Client: The target is a nucleoside deaminase from Chloroflexota, and the site mixes acidic side chains, aromatic rings and loop backbone. How does a nanobody satisfy both the charged and the greasy parts?

Target sequence: MTVEHDRFMRLALDEARLAEREGNAPVGCVIVRDGQVIARGHNLVYTTFDVTAHGETVALRNAGKAVGTVEFPGATLYTTFEPCSMCLSAMILARIGTLVLGGKNRPGGGRYSVESFMELNGWKSRLTVVSGVLQEQGETIFND

Starting nanobody: EVQLVESGGGLVQAGGSLRLSCVASGITRRIFVMAWYRQPPGNERDWVATINVKQTRYADSVKGRFTVSRDNAKNTLYLQMNSLEPEDTATYYCWDVRRRIWGQGTLVTVSS

Computed backbone of the complex, before any changes:
């Protein structure tokens, strides 16, 4: 379980490095269903000037194109850093079953934590959250 | 910590040119997305230009006259300003878009 999560998070970290080389925020994401990567994405905000082009939303868009659906029941979304409320809402709309995240926001940063946002909206039963997967690597690339 | 320091400002006659520099000091892997802003006397800061790894965009008021470039080895952002007009008089600031850090500014005065 942890070994498989580490494997897919390493792929998400590869995406984060691509975002960094492109001059975007270093956040990468992969979407997995039935043990297979169905989509990848990374932050494109600063190369497209699109405030909504976060790694998670880009990966979801790519999954839609690849699969031909707008919902992905049973899929796991791996992201290298704690997602914002926009990306969490997109995961809920897309019926992602599990979120696996690496790095975490610093306390008091002006953003809800994933846990707080899920609680606030009554969505805790809609999305399983696994944190701490390659956490140091996700935080290092994001904060450097 | 990362700090931005602008230089190259001064007094120039209309029609002239200046080149501004913005040096990032501190330990950083690289400069990603940077912008130039300017604040005319008694006014708010106005966007001038933005550069990322693929492209540069300019405000309509400076397009064709100003060029942004950078030297990643020196962590330096440049603003080449040609065909200067009195309306270009302002304090010019560089801005690290991702880190949300302003430089201290450099004053450009364009006389008639």
């Amino acid at each position: 379980m942890t070994v498989e999560h580490d494997r897919f998070m390493r792929l998400a970290l590869d995406e984060a490095r691509l975002a960094e080389r492109e001059g975007n925020a270093p956040v990468g994401c992969v979407i997995v269903r039935d043990g297979q990567v169905i989509a990848r994405g990374h932050n494109l905000v600063y190369t497209t000037f699109d405030v909504t082009a976060h790694g998670e939303t880009v990966a979801l868009r790519n999954a839609g194109k690849a699969v031909g659906t707008v919902e992905f029941p049973g899929a796991t979304l791996y992201t290298t850093f704690e997602p914002c409320s926009m990306c969490l809402s997109a995961m809920i709309l897309a019926r992602i079953g599990t979120l696996v995240l690496g790095g975490k926001n610093r306390p008091g940063g002006g953003r809800y934590s994933v846990e707080s946002f899920m609680e606030l909206n009554g969505w805790k039963s809609r999305l399983t959250v696994v944190s701490g997967v390659l956490q140091e690597q996700g935080e290092t690339i994001f904060n450097d | 910590e990362v700090q931005l320091v602008e230089s190259g400002g001064g007094l120039v006659q209309a029609g002239g040119s200046l080149r501004l520099s913005c040096v990032a000091s501190g330990i950083t892997r690289r400069i990603f997305v940077m912008a130039w802003y300017r604040q005319p006397p008694g006014n708010e800061r106005d966007w001038v230009a933005t550069i990322n790894v693929k492209q540069t965009r300019y405000a309509d008021s400076v397009k064709g006259r100003f060029t942004v470039s950078r030297d990643n080895a020196k962590n330096t952002l440049y603003l080449q300003m040609n065909s200067l007009e009195p309306e270009d008089t302002a304090t010019y600031y560089c801005w690290d878009v991702r880190r949300r850090i302003w430089g201290q500014g450099t004053l450009v005065t364009v006389s008639s």

Consultant: We can take that mutation by mutation, comparing each candidate with the working design, the best so far. All structures and binding outcomes here are computed, with no experiment behind them. Nanobody numbering simply runs along the chain.

Client: The first candidate has R30P and V33I in CDR1 and R57K in CDR2. Binder Arg30 grazes target Arg21, Val33 rests on target Tyr46, and Arg57 on target Phe49. Does recognition improve?

Consultant: Yes, predicted recognition improves, and this becomes the working design. Ile33 and Lys57 keep the same partners, while Pro30 has no steady contact. Isoleucine may cover the ring better and proline may stiffen the loop, but this candidate cannot separate their effects.

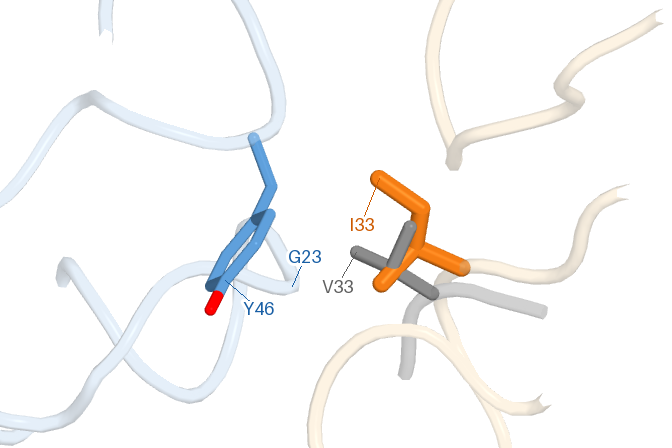
V33I near target Gly23 and Tyr46, with the old side chain gray, the new one orange and target residues blue. Throughout, dashed lines are the polar contacts of just the one model drawn; the text goes by what most predictions agree on, which may be fewer bonds.

Client: Rate F32H, V53H and K54H together: helps, hurts or neutral? The original residues touch target Gly23, Glu22 and Thr47, respectively.

Consultant: The set hurts predicted binding, and no reliable pose emerges. Three polar rings may suit these packing contacts poorly, though none can be singled out.

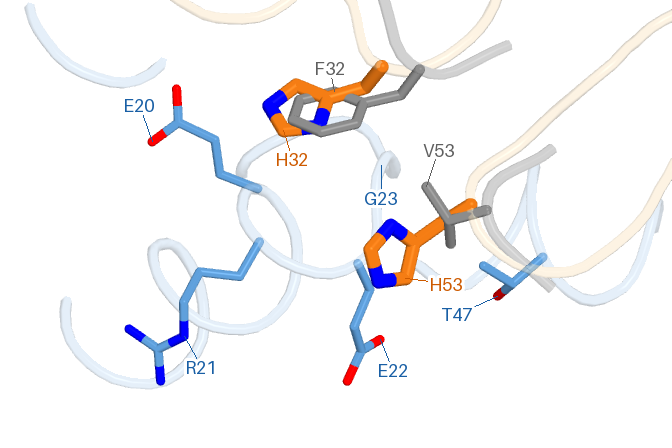
F32H and V53H with target Glu20, Arg21, Glu22, Gly23 and Thr47.

Client: Binder Arg29 forms a salt bridge with target Glu20 and hydrogen-bonds to the backbone of Asp144, while Thr50 lies against target Phe49. Tell me what R29D with T50Y does to affinity.

Consultant: It sharply lowers predicted affinity, leaving the pose uncertain. Aspartate would put a negative charge between two acidic residues, and tyrosine may be too bulky. Either could be responsible.

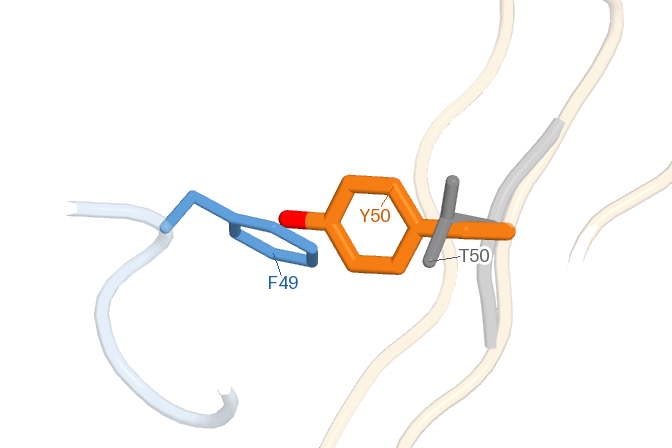
T50Y laid onto the earlier design's pose, beside target Phe49.

Client: Binder Phe32 in CDR1 sits against target Gly23. Choose a label for F32Y: beneficial, detrimental or neutral.

Consultant: Highly beneficial in the prediction, so it is carried forward. Tyr32 hydrogen-bonds to target Glu20 and packs against Glu20, Gly23, Asn24, Pro26 and Tyr46. Binder Val53 also picks up Gly23. The added hydroxyl probably anchors the ring where it can cover more surface.

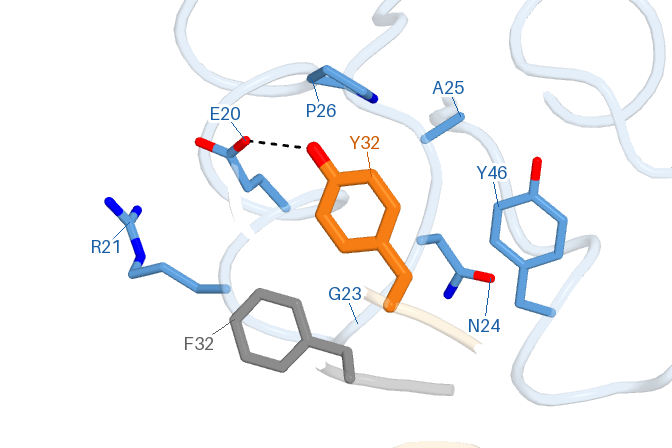
F32Y among target Glu20, Arg21, Gly23, Asn24, Ala25, Pro26 and Tyr46.

Client: Binder Ile33 leans on target Tyr46. Would I33R be a gain or a loss?

Consultant: A large predicted loss, with no dependable pose. A long, charged side chain probably fits badly in a compact nonpolar contact, even on an acidic target.

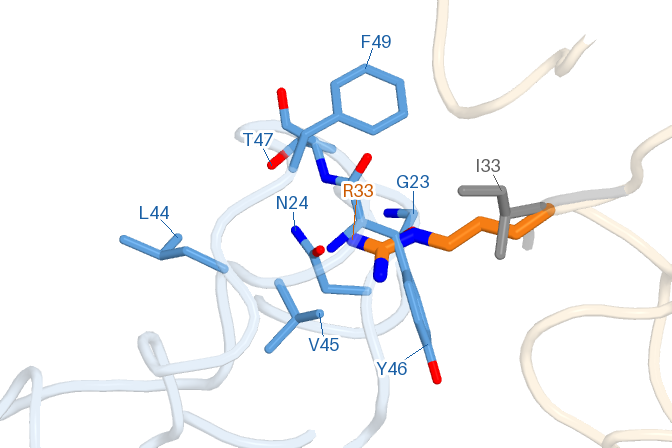
I33R laid onto the earlier design's pose, with target Gly23, Asn24, Leu44, Val45, Tyr46, Thr47 and Phe49.

Client: Binder Arg29 now engages target Glu20, Ile141, Asn143 and Asp144, while Thr50 only brushes Phe49. What is your verdict on R29Y with T50I?

Consultant: Very unfavourable; predicted binding drops and the pose is unresolved. Tyrosine cannot replace the salt bridge, which is a plausible cause, but the isoleucine may contribute.

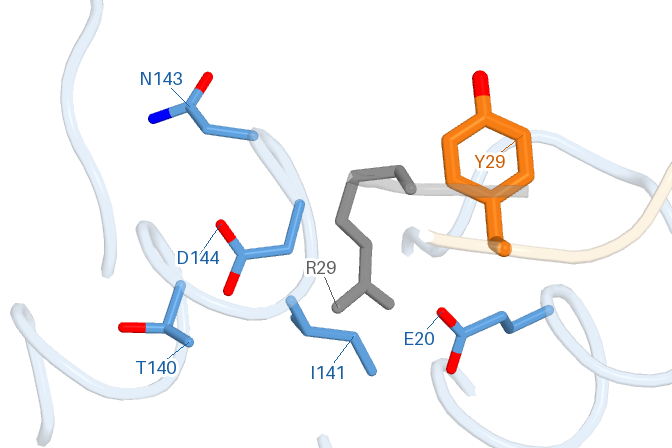
R29Y with target Glu20, Thr140, Ile141, Asn143 and Asp144.

Client: Binder Thr28 in CDR1 touches target Asp144. Does T28A improve recognition?

Consultant: No, modelled recognition worsens. Ala28 hardly reaches Asp144, and binder Arg99 in CDR3 loses its salt bridge to that residue. Threonine may help hold the aspartate in place for both loops.

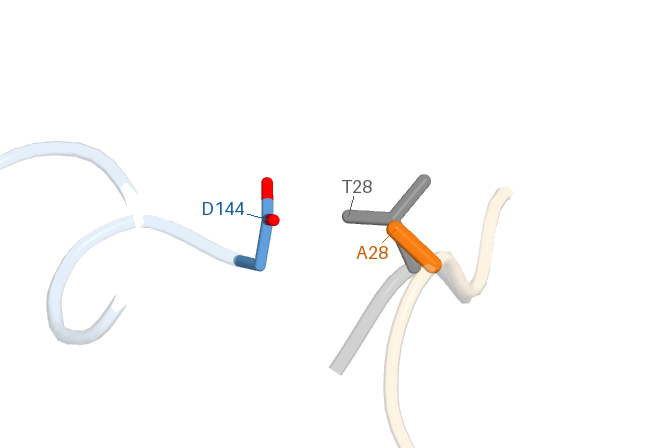
T28A beside target Asp144.

Client: How do you rate V53S? That CDR2 valine rests on target Gly23.

Consultant: It helps predicted binding and joins the working design. Ser53 hydrogen-bonds to the backbone of target Glu22, and binder Asn52 gains contact with Phe49. The benefit could come from the new bond or from less bulk against the target.

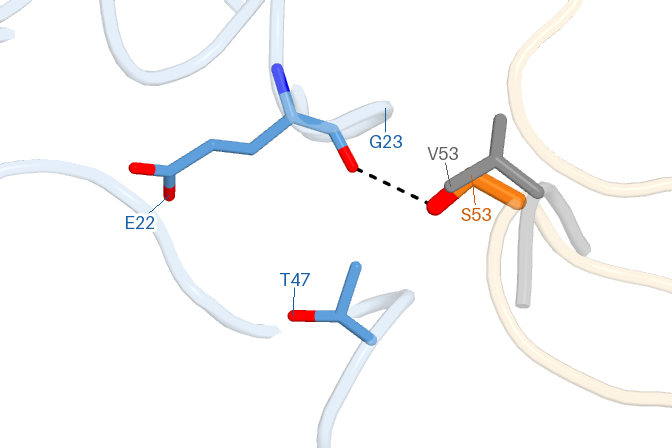
V53S with target Glu22, Gly23 and Thr47.

Client: What do S53G and R98F do to affinity? Binder Ser53 has that Glu22 bond, and Arg98 in CDR3 lies on target Tyr46 and hydrogen-bonds to the backbone of Phe142.

Consultant: They lower predicted affinity greatly, and no convincing pose remains. Neither new side chain can hydrogen-bond, and glycine may loosen the loop, but their shares are unknown.

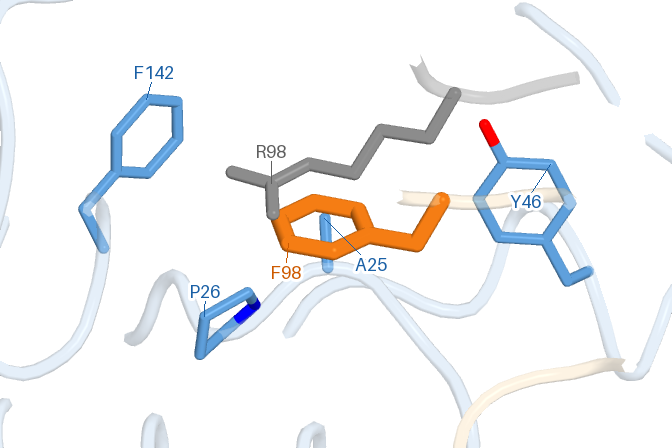
R98F with target Ala25, Pro26, Tyr46 and Phe142.

Client: Which label fits S53P, again replacing the binder serine bonded to target Glu22?

Consultant: Strongly detrimental, as modelled. Pro53 only skims target Glu22 and Thr47. Binder Val97 gains contact with Tyr46, but Thr28 loses Asp144 and Arg29 loses Ile141. Proline's constrained backbone may reshape CDR2 and shift the nanobody enough to disturb CDR1.

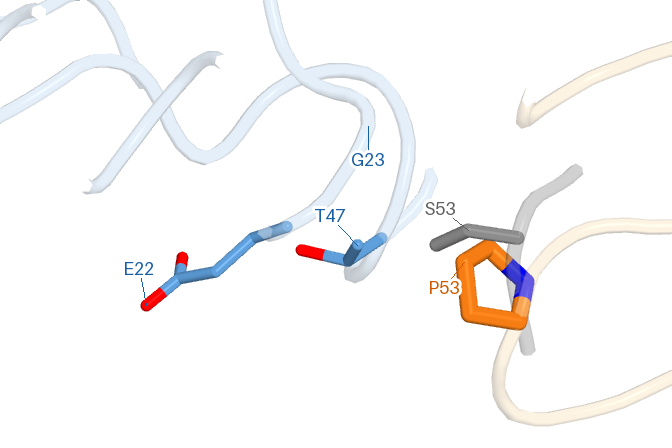
S53P with target Glu22, Gly23 and Thr47.

Client: Binder Gln55 in CDR2 lies against target Phe49. Is Q55L a gain or a loss?

Consultant: A large computed loss. Leu55 still touches Phe49, while binder Arg29 loses a backbone hydrogen bond to Asp144. The local contacts don't explain so big a drop.

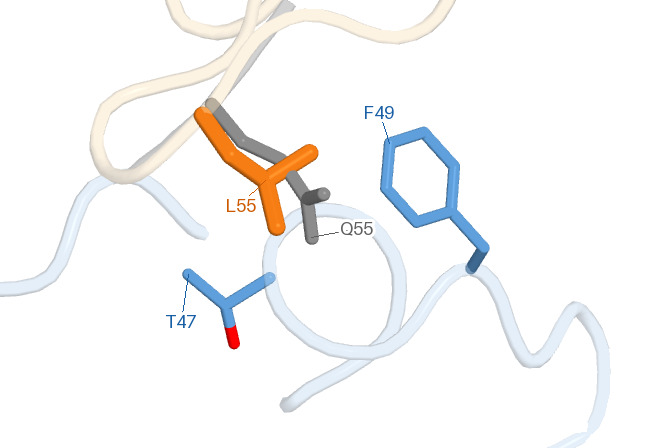
Q55L with target Thr47 and Phe49.

Client: What verdict would you give S53A with R98H? Binder Ser53 bonds to target Glu22, and Arg98 contacts target Tyr46 and the Phe142 backbone.

Consultant: Favourable; predicted binding goes up, and both are kept. His98 gives up the Phe142 bond but both packs against and hydrogen-bonds to Tyr46. Ala53 lightly touches Glu22, Gly23 and Thr47. Neither mutation can be credited alone, but the serine's bond appears dispensable here, suggesting that small size matters more at 53.

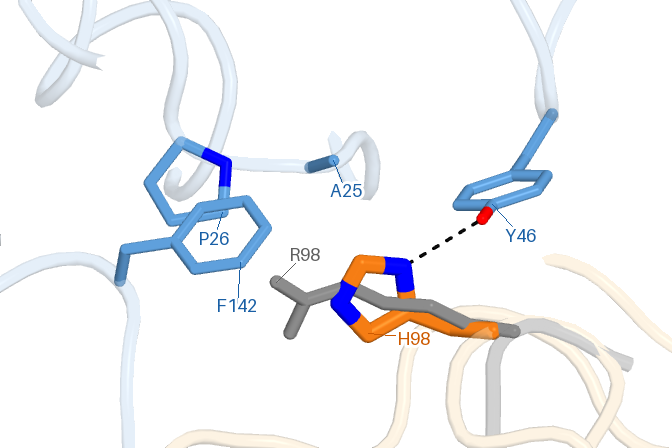
R98H with target Ala25, Pro26, Tyr46 and Phe142.

Client: In CDR2, Lys54 touches target Thr47, while Gln55 and Lys57 touch target Phe49. Do K54V, Q55K and K57V improve recognition?

Consultant: No, predicted recognition is far worse, without a trustworthy pose. Short, branched valines may not reach the surfaces that the lysines cover, although Lys55 could also be at fault.

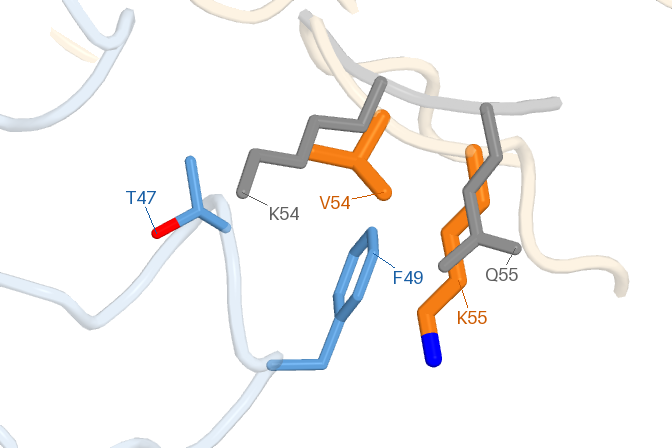
Q55K and K54V with target Thr47 and Phe49.

Client: Rate T28A with I33T. Binder Thr28 packs against target Asp144 and bonds to it through the backbone, and Ile33 meets target Tyr46.

Consultant: The pair badly hurts predicted binding, and the pose is uncertain. T28A is already unfavourable alone in an earlier design, and a smaller, polar threonine at 33 probably weakens the packing on Tyr46 too.

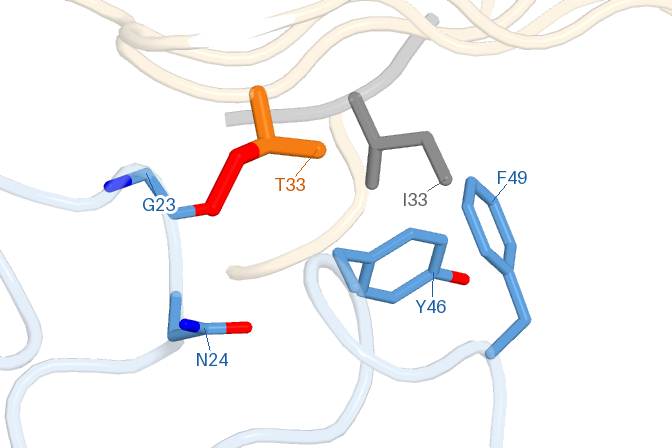
I33T with target Gly23, Asn24, Tyr46 and Phe49.

Client: Binder Asn52 hydrogen-bonds to the backbone of target Tyr46 and touches Phe49, Lys54 meets Thr47, and Lys57 meets Phe49. What do N52L, K54T and K57V do to affinity?

Consultant: They lower predicted affinity steeply, with no settled pose. Leucine lacks the amide for that bond, and both lysines give way to shorter residues, so several causes are possible.

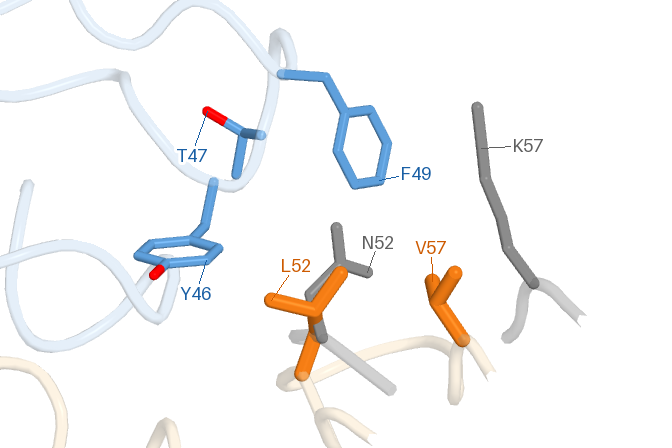
N52L and K57V with target Tyr46, Thr47 and Phe49.

Client: Choose a label for I33V, which restores the starting residue where binder Ile33 packs against target Tyr46.

Consultant: Severely detrimental in the prediction, and no reliable pose is found. Isoleucine's extra carbon seems to fill space that matters in this design. That fits the results with threonine, which is also shorter, and with arginine, which is long and charged.

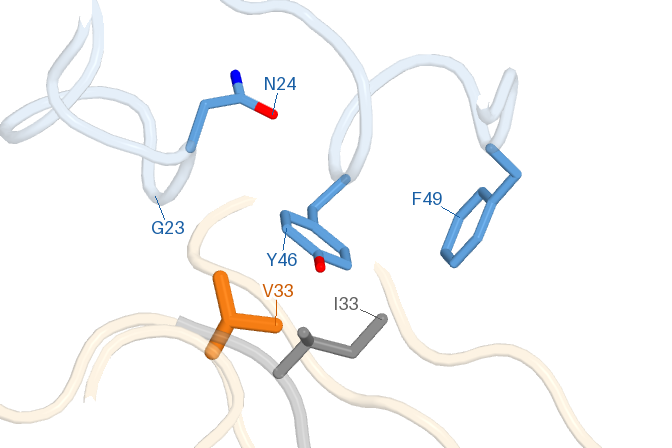
I33V with target Gly23, Asn24, Tyr46 and Phe49.

Client: Which design is best overall?

Consultant: The one carrying R30P, F32Y, V33I, V53A, R57K and R98H. Its modelled interface is confident, and its predicted binding is far better than the starting nanobody's.

Final nanobody: EVQLVESGGGLVQAGGSLRLSCVASGITRPIYIMAWYRQPPGNERDWVATINAKQTKYADSVKGRFTVSRDNAKNTLYLQMNSLEPEDTATYYCWDVHRRIWGQGTLVTVSS

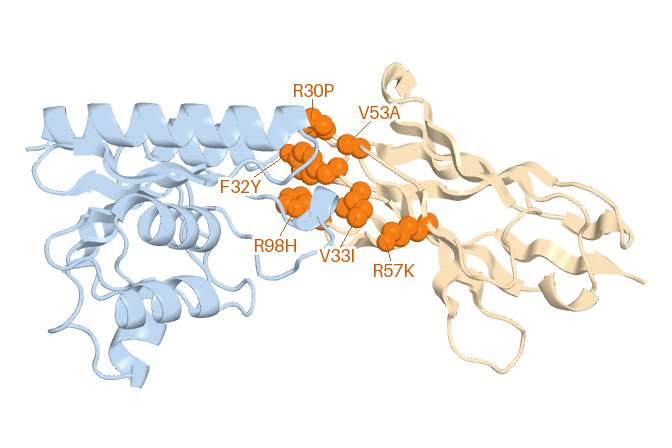
The whole final complex, with the target pale blue, the binder pale orange and side chains that differ from the start as orange spheres.

Client: So what does this target want from a binder?

Consultant: The predictions favor polar partners for its acidic residues and closely fitted packing on its rings. On the binder, Arg29 spans target Glu20 and Asp144, with Thr28 and Arg99 also holding Asp144. Tyr32 gives the clearest single gain, bonding to Glu20 while covering the Gly23 to Pro26 loop. Target Tyr46 is best served by nonpolar Ile33, alongside His98 and the amide of Asn52. Position 53 favors a small residue, serine or alanine, while Lys54, Gln55 and Lys57 cover target Thr47 and Phe49.

The predictions argue against valine or arginine at 33, alanine at 28, proline at 53 and leucine at 55. Replacing Arg29 or shortening the CDR2 lysines also looks risky, though that evidence comes only from combined mutations.